The starting design was a nanobody modelled against a largely helical face of a tail assembly chaperone from an unclassified Weaselvirus.

Target sequence: MKNIALMKQIRERITNDPNSLDMDIWSNDCGTVACIAGHAGIIEKEVVYWSSAYTMTPITDESWTELGARLLGVDEETADFWFHETDNQGALEILDAFIAGEEIDILEVVRETKARQWLEFSDALDEDFDA

Starting nanobody: QVQLQESGGGLVQAGGSLRLSCAASAATFKFDVMGWYRQAPGKERAAAAAATVGGTTFAADSVKGRFTISRDNAKNTVYLQMNSLKPEDTAVYYCAALYLSYGYEWYWGQGTQVTVSS

Modelled complex:
């Protein structure tokens, strides 16, 4: 069962500070910037900063993906695609659809993310053509 | 032995149009994203356009409004309609496709030359 209340709390944090969402990281070291799963863990107080490793980490033995899936009430396949394979735009699109109770094709959001990244592709072979 | 085969390249005068096609053969699956890259002489390879199997399309700012990408999913084929061509569009155009199985599997065509004369 999806945890809509937690999703709304995450959405409010991002609305109040749009720069707090970064799907390229789990969390920064002070918990002010994070992915969707990172925000979930911070809000539910299930993460802790390990100063010796300079990183936030789940309190439990769960991976970040497992933690996020459990806290948000989504299956592991959804969590894998959502947390690992979407950019900020895609992640927020999924979050908003879940909050609204709307159907959303997670895999298509991932495809759209990859298509946006497609446009940013740069081939290192250009150094070989620089004459 | 999935293969991407481009066609439709050639020589055209500035202001003209070309339509590129790229068909995937031997694939038992539909590609999640198909699209086009181009490489001009002495330049890095750059994305031109992409289309998801779900029908969403994307185009680079340099070609937006002039190039239109479309797909025929039943034929595993992608098209690039190129209008209002400029000499700077001269490049080798590569078809590419992405399959999201066990991570990422990229497939590339051999390339087709497009030359726009002034």
């Amino acid at each position: 069962m999806k945890n809509i209340a937690l999703m709304k709390q995450i959405r409010e944090r991002i609305t109040n500070d749009p720069n707090s969402l970064d799907m390229d990281i789990w969390s920064n070291d002070c918990g002010t910037v994070a992915c969707i799963a990172g925000h979930a863990g911070i809000i539910e107080k299930e993460v802790v900063y390990w100063s010796s490793a300079y990183t936030m980490t789940p309190i439990t033995d769960e991976s970040w993906t497992e933690l996020g899936a459990r806290l948000l009430g989504v299956d592991e396949e959804t969590a894998d695609f959502w947390f690992h394979e979407t950019d900020n735009q895609g992640a927020l699109e999924i979050l908003d659809a879940f909050i609204a109770g709307e159907e959303i094709d997670i895999l298509e959001v991932v495809r759209e993310t990859k298509a946006r990244q497609w446009l940013e592709f740069s081939d290192a072979l250009d150094e070989d053509f620089d004459a | 032995q999935v293969q991407l085969q481009e066609s439709g390249g050639g020589l055209v005068q500035a202001g003209g149009s070309l339509r590129l096609s790229c068909a995937a053969s031997a694939a038992t699956f539909k590609f999640d994203v198909m699209g086009w890259y181009r490489q001009a002489p002495g330049k890095e390879r750059a994305a031109a356009a992409a289309a998801t199997v779900g029908g969403t399309t994307f185009a680079a700012d340099s070609v937006k409004g002039r190039f239109t990408i479309s797909r025929d999913n039943a034929k595993n084929t992608v098209y690039l309609q190129m209008n209002s061509l400029k000499p700077e569009d001269t490049a080798v155009y590569y078809c590419a496709a992405l399959y999201l199985s066990y991570g990422y599997e990229w497939y590339w065509g051999q390339g087709t030359q497009v030359t726009v004369s002034s």

Residues were numbered sequentially along each chain, not by an antibody scheme. Binder V33, Y37, A47, A50, A96 and W106 surrounded target W118. CDR1 formed a salt bridge to target R111, CDR2 hydrogen-bonded to target E108 and E112, and CDR3 reached target E85 and K114. All structures and binding outcomes were computed, with no affinity measurements behind them.

The first candidate carried T56L in CDR2, where the threonine hydrogen-bonded to target E108 and E112. Predicted binding was reduced. The candidate could not be placed reliably, probably because leucine offers the two carboxylates no side-chain hydrogen-bond donor.

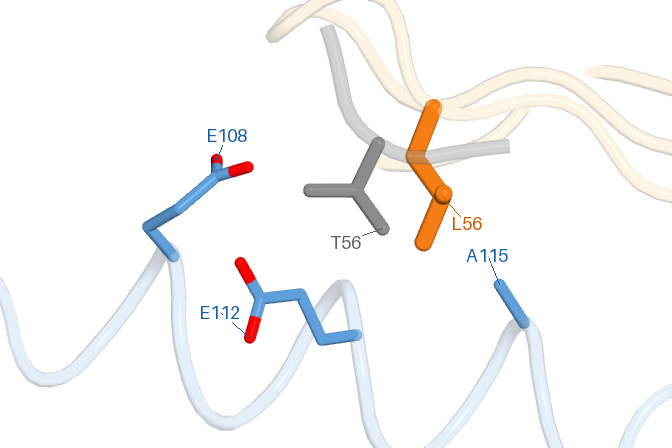
T56L is shown with target E108, E112 and A115, with the old side chain gray, the new one orange and target residues blue. In every panel, a dashed line is a polar contact in that particular model; some don't hold up in repeat predictions, and the text doesn't count them.

F58Y/Y104S altered two aromatics. F58 in CDR2 lay against target E112, A115, R116 and L119, while Y104 in CDR3 contacted and hydrogen-bonded to target E85 and K114. This candidate was a poorer predicted binder, and its position was uncertain. Serine's short reach or the added hydroxyl at 58 could have been responsible.

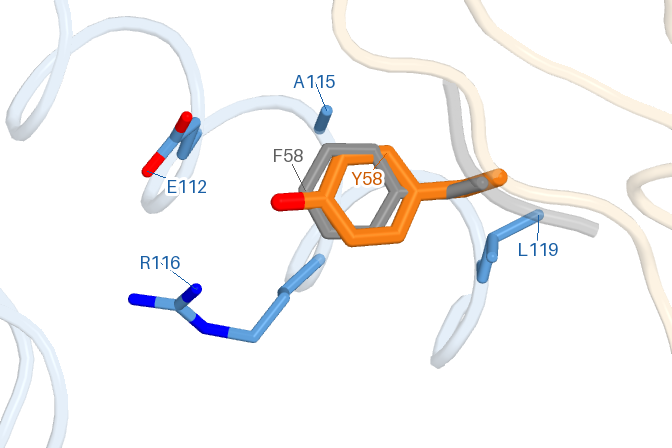
F58Y is shown with target E112, A115, R116 and L119.

T56N replaced the threonine that bonded to target E108 and E112. Predicted binding was essentially unchanged, and the parent was kept. Asparagine preserved both hydrogen bonds, suggesting that a compact polar donor was what this position needed.

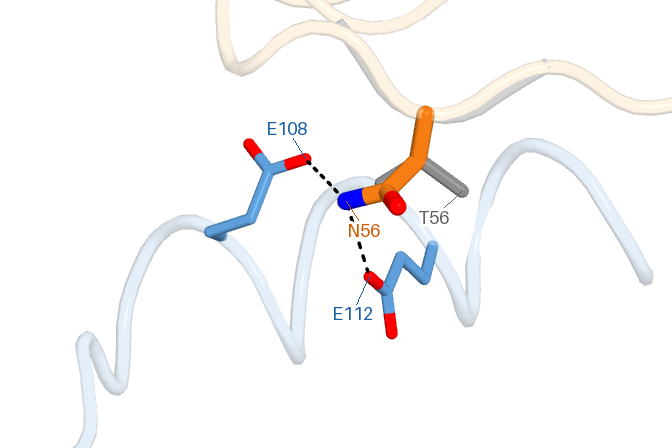
T56N is shown with target E108 and E112.

T28G changed a CDR1 residue that had no consistent contact with the target. Predicted affinity increased, and the candidate became the parent. The glycine made no consistent contact either, so the interface did not explain the gain.

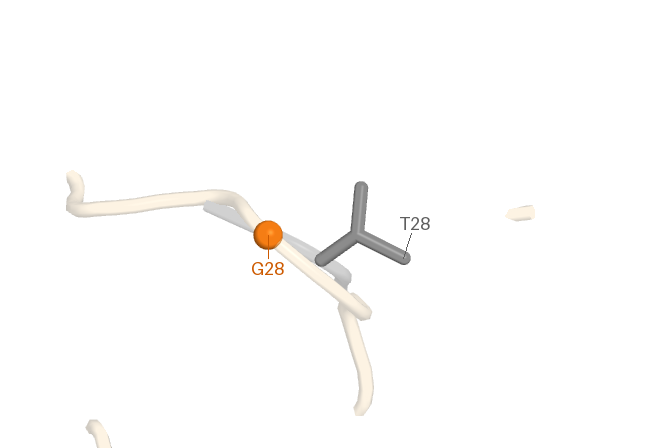
T28G is shown, with no target residue near enough to be drawn.

In V53L/L100Y, the CDR2 valine had rested on target R111, and the CDR3 leucine had only grazed target L107, V110, R111 and K114. The candidate was expected to be a stronger binder, and both substitutions were carried forward. L53 stayed against R111, Y100 met target F81, and binder Y104 gained contact with target V110. The new aromatic pairing was a plausible source of the gain, although this comparison could not separate the two substitutions.

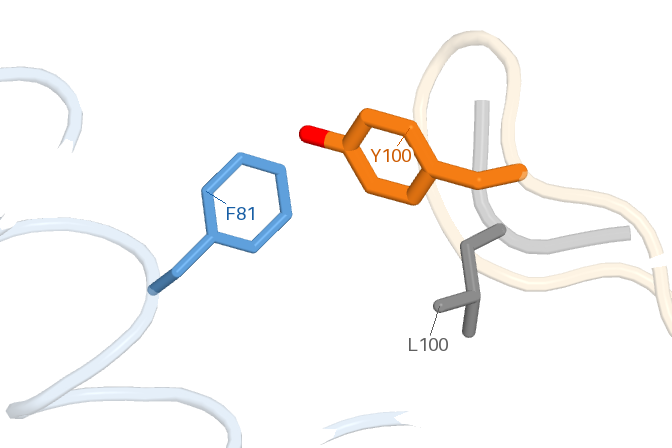
L100Y is shown with target F81, with the old binder superimposed on the new pose.

F58Y was then made alone, at the ring that spanned target E112, A115, R116 and L119. Predicted affinity decreased. The tyrosine kept the other contacts but lost E112, while binder V33 regained a contact with target W118 that had lapsed in the parent. The extra hydroxyl may have shifted the ring from its preferred seat.

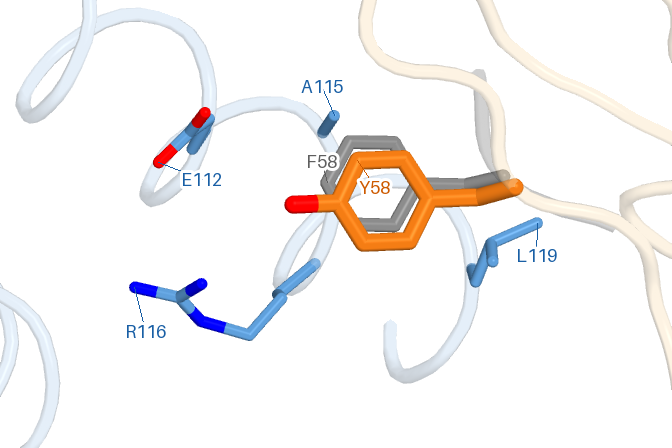
F58Y is shown beside target E112, A115, R116 and L119.

L98M replaced a CDR3 leucine lying against target K114 and gave a poorer predicted binder. Methionine still touched K114. Binder V33 regained target W118, and binder Y104 recovered its hydrogen bond to target E85 but lost contact with target V110. Branched leucine may have supported the loop better than flexible methionine.

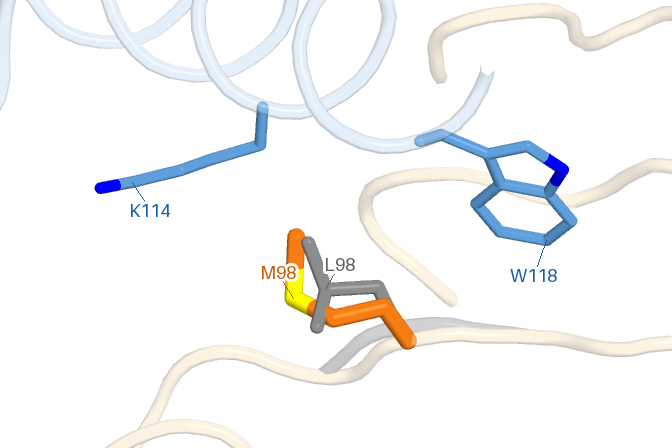
L98M is shown with target K114 and W118.

D32E/A50M lengthened both the CDR1 aspartate that formed the salt bridge to target R111 and the CDR2 alanine beside target W118. Predicted binding was greatly reduced, and no dependable binding mode emerged. Methionine may have crowded the tryptophan, or glutamate may have upset the salt-bridge geometry despite keeping the charge.

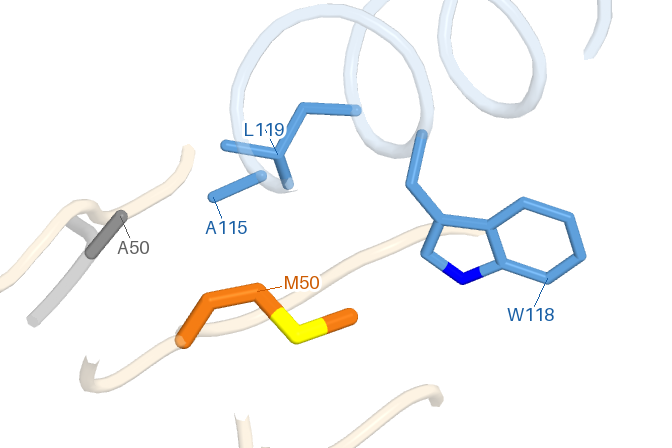
A50M is shown with target A115, W118 and L119.

G54V added a side chain where the CDR2 backbone hydrogen-bonded to target E108. This candidate was expected to be a much weaker binder and could not be positioned with confidence. Glycine permits close approach and unusual backbone angles, either of which a side chain could have prevented.

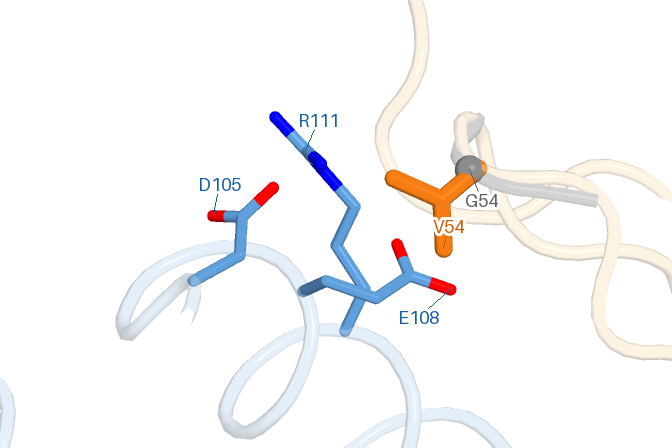
G54V is superimposed on the parent's pose, with target D105, E108 and R111.

Y100V removed the CDR3 ring that lay against target F81. Predicted affinity decreased. Valine only brushed F81, and the other contacts shifted as they had with L98M, including the loss of binder Y104's contact with target V110. Since neither leucine nor valine at 100 engaged F81 well, tyrosine's reach and flat surface probably contributed to the earlier gain.

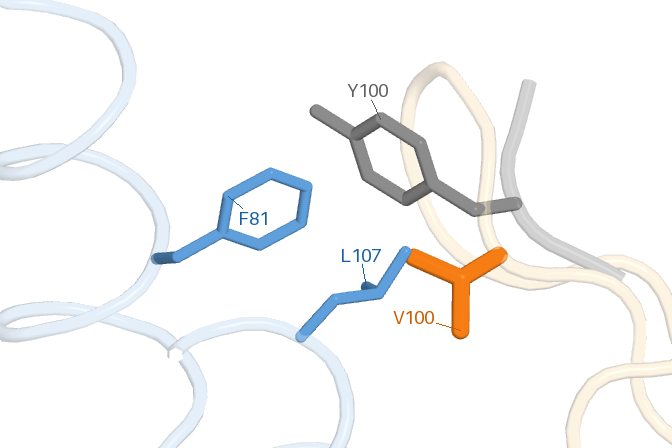
Y100V is shown with target F81 and L107.

T52L/G54N changed two CDR2 residues that hydrogen-bonded to target E108, with the threonine also touching target R111 and E112. The result was a far poorer predicted binder with no well-defined placement. Loss of the threonine hydroxyl, loss of the glycine, or both could have disrupted the bonding to E108.

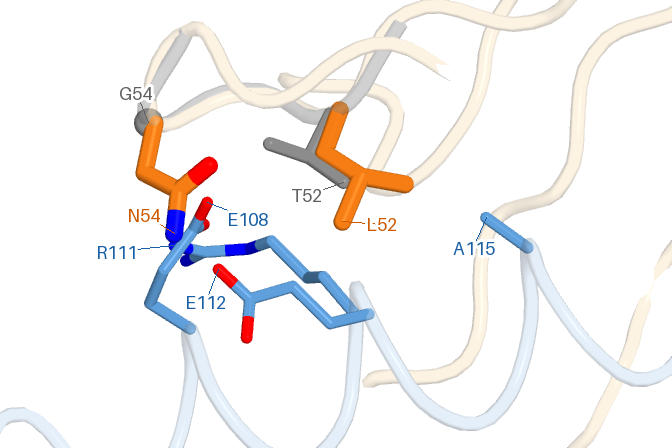
T52L/G54N is superimposed on the parent's pose, with target E108, R111, E112 and A115.

Y104K replaced the CDR3 tyrosine that now lay across target E85, V110 and K114. Predicted affinity decreased sharply, and the modelled complex was unreliable. Lysine might have paired with E85, but it lacked the ring's broad surface and would have brought positive charge near K114.

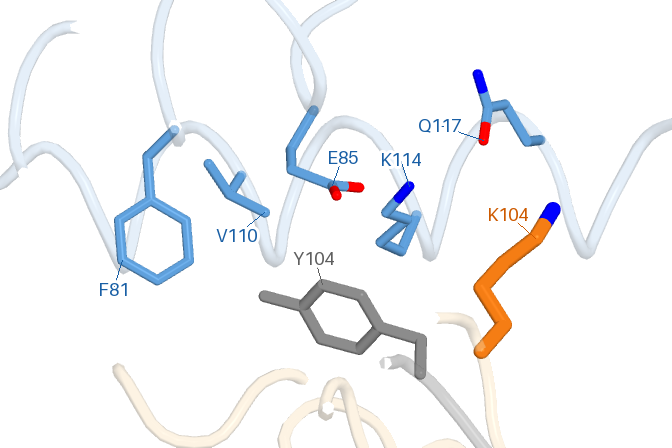
Y104K is superimposed on the parent's pose, with target F81, E85, V110, K114 and Q117.

W106T shrank a CDR3 residue that contacted target W118 and L125. Predicted binding was improved, and this candidate became the parent. Threonine hardly reached W118, but binder V33 regained that contact. In the framework, binder A46 met target S122, and the backbone of binder A47 hydrogen-bonded to the same serine. Removing the bulky ring may have let the framework settle closer to the helix.

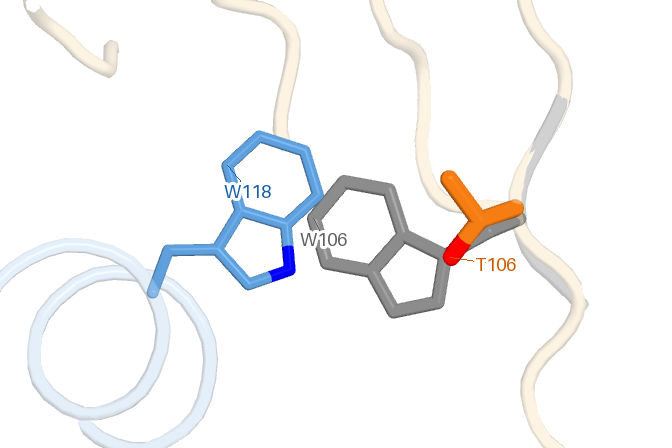
W106T is shown with target W118, with the old binder superimposed on the new pose.

V33R was made in CDR1, where the valine nestled among target R111, A115 and W118. The candidate was expected to be a much weaker binder, and no trustworthy pose was found. Arginine was probably too large for this space and may have been repelled by target R111 and K114.

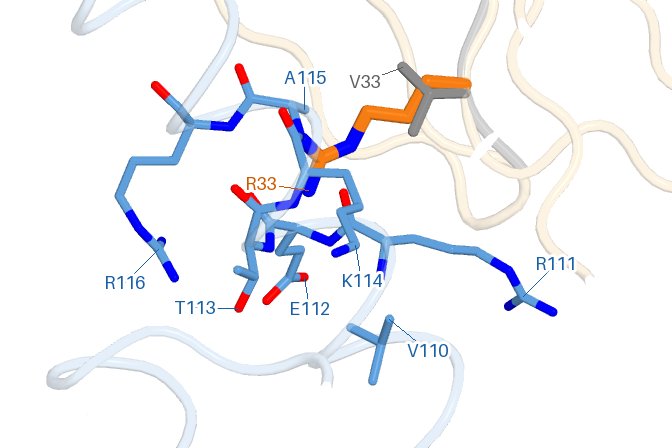
V33R is superimposed on the parent's pose, with target residues V110 through R116.

D32V/T56W replaced the aspartate paired with target R111 and the threonine bonded to target E108 and E112. Predicted binding was greatly reduced, and the placement was again uncertain. Valine could not form the salt bridge, and tryptophan was probably too bulky for the threonine's site, but their separate effects were unresolved.

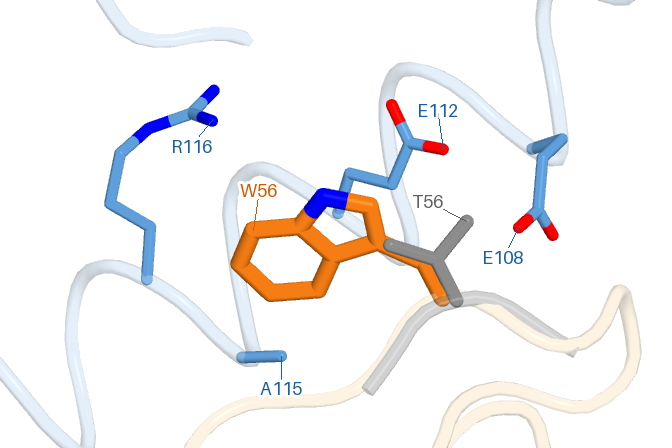
T56W is superimposed on the parent's pose, with target E108, E112, A115 and R116.

The best design overall carried T28G/V53L/L100Y/W106T and was expected to be a much stronger binder than the starting nanobody, although its modelled interface was only moderately confident.

Final sequence: QVQLQESGGGLVQAGGSLRLSCAASAAGFKFDVMGWYRQAPGKERAAAAAATLGGTTFAADSVKGRFTISRDNAKNTVYLQMNSLKPEDTAVYYCAALYYSYGYETYWGQGTQVTVSS

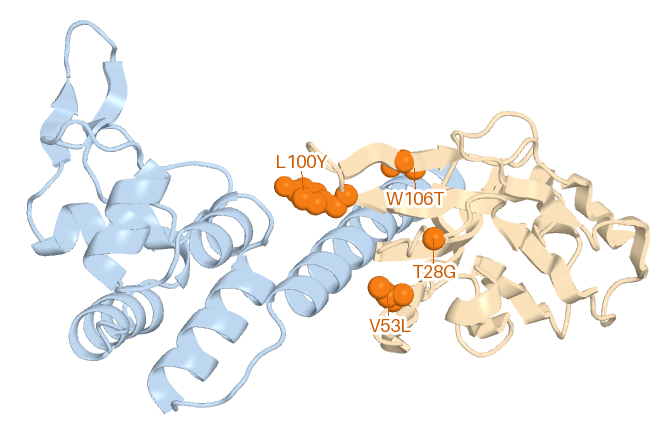
The final complex is shown with the target pale blue, the binder pale orange and the side chains that differ from the start as orange spheres.

The predictions favored a binder that fitted closely around target W118. Compact nonpolar residues at binder positions 33 and 50 lined this site, and threonine at 106 outperformed tryptophan despite making less direct contact. Target E108 and E112 were best served by threonine or asparagine at binder 56 and glycine at 54, alongside threonine at 52. Aspartate at binder 32 paired with target R111, although positions 32, 50 and 52 were never varied alone.

Around this core, the predictions favored phenylalanine at binder 58 along the target helix, leucine at 98 against target K114, and tyrosines at 100 and 104 against target F81 and the E85/V110/K114 patch, respectively. Glycine at binder 28 and leucine at 53 were retained without a clear structural explanation. The predictions argued against nonpolar residues facing the glutamates, added bulk at binder 54 or beside target W118, and positive charge near target R111 and K114.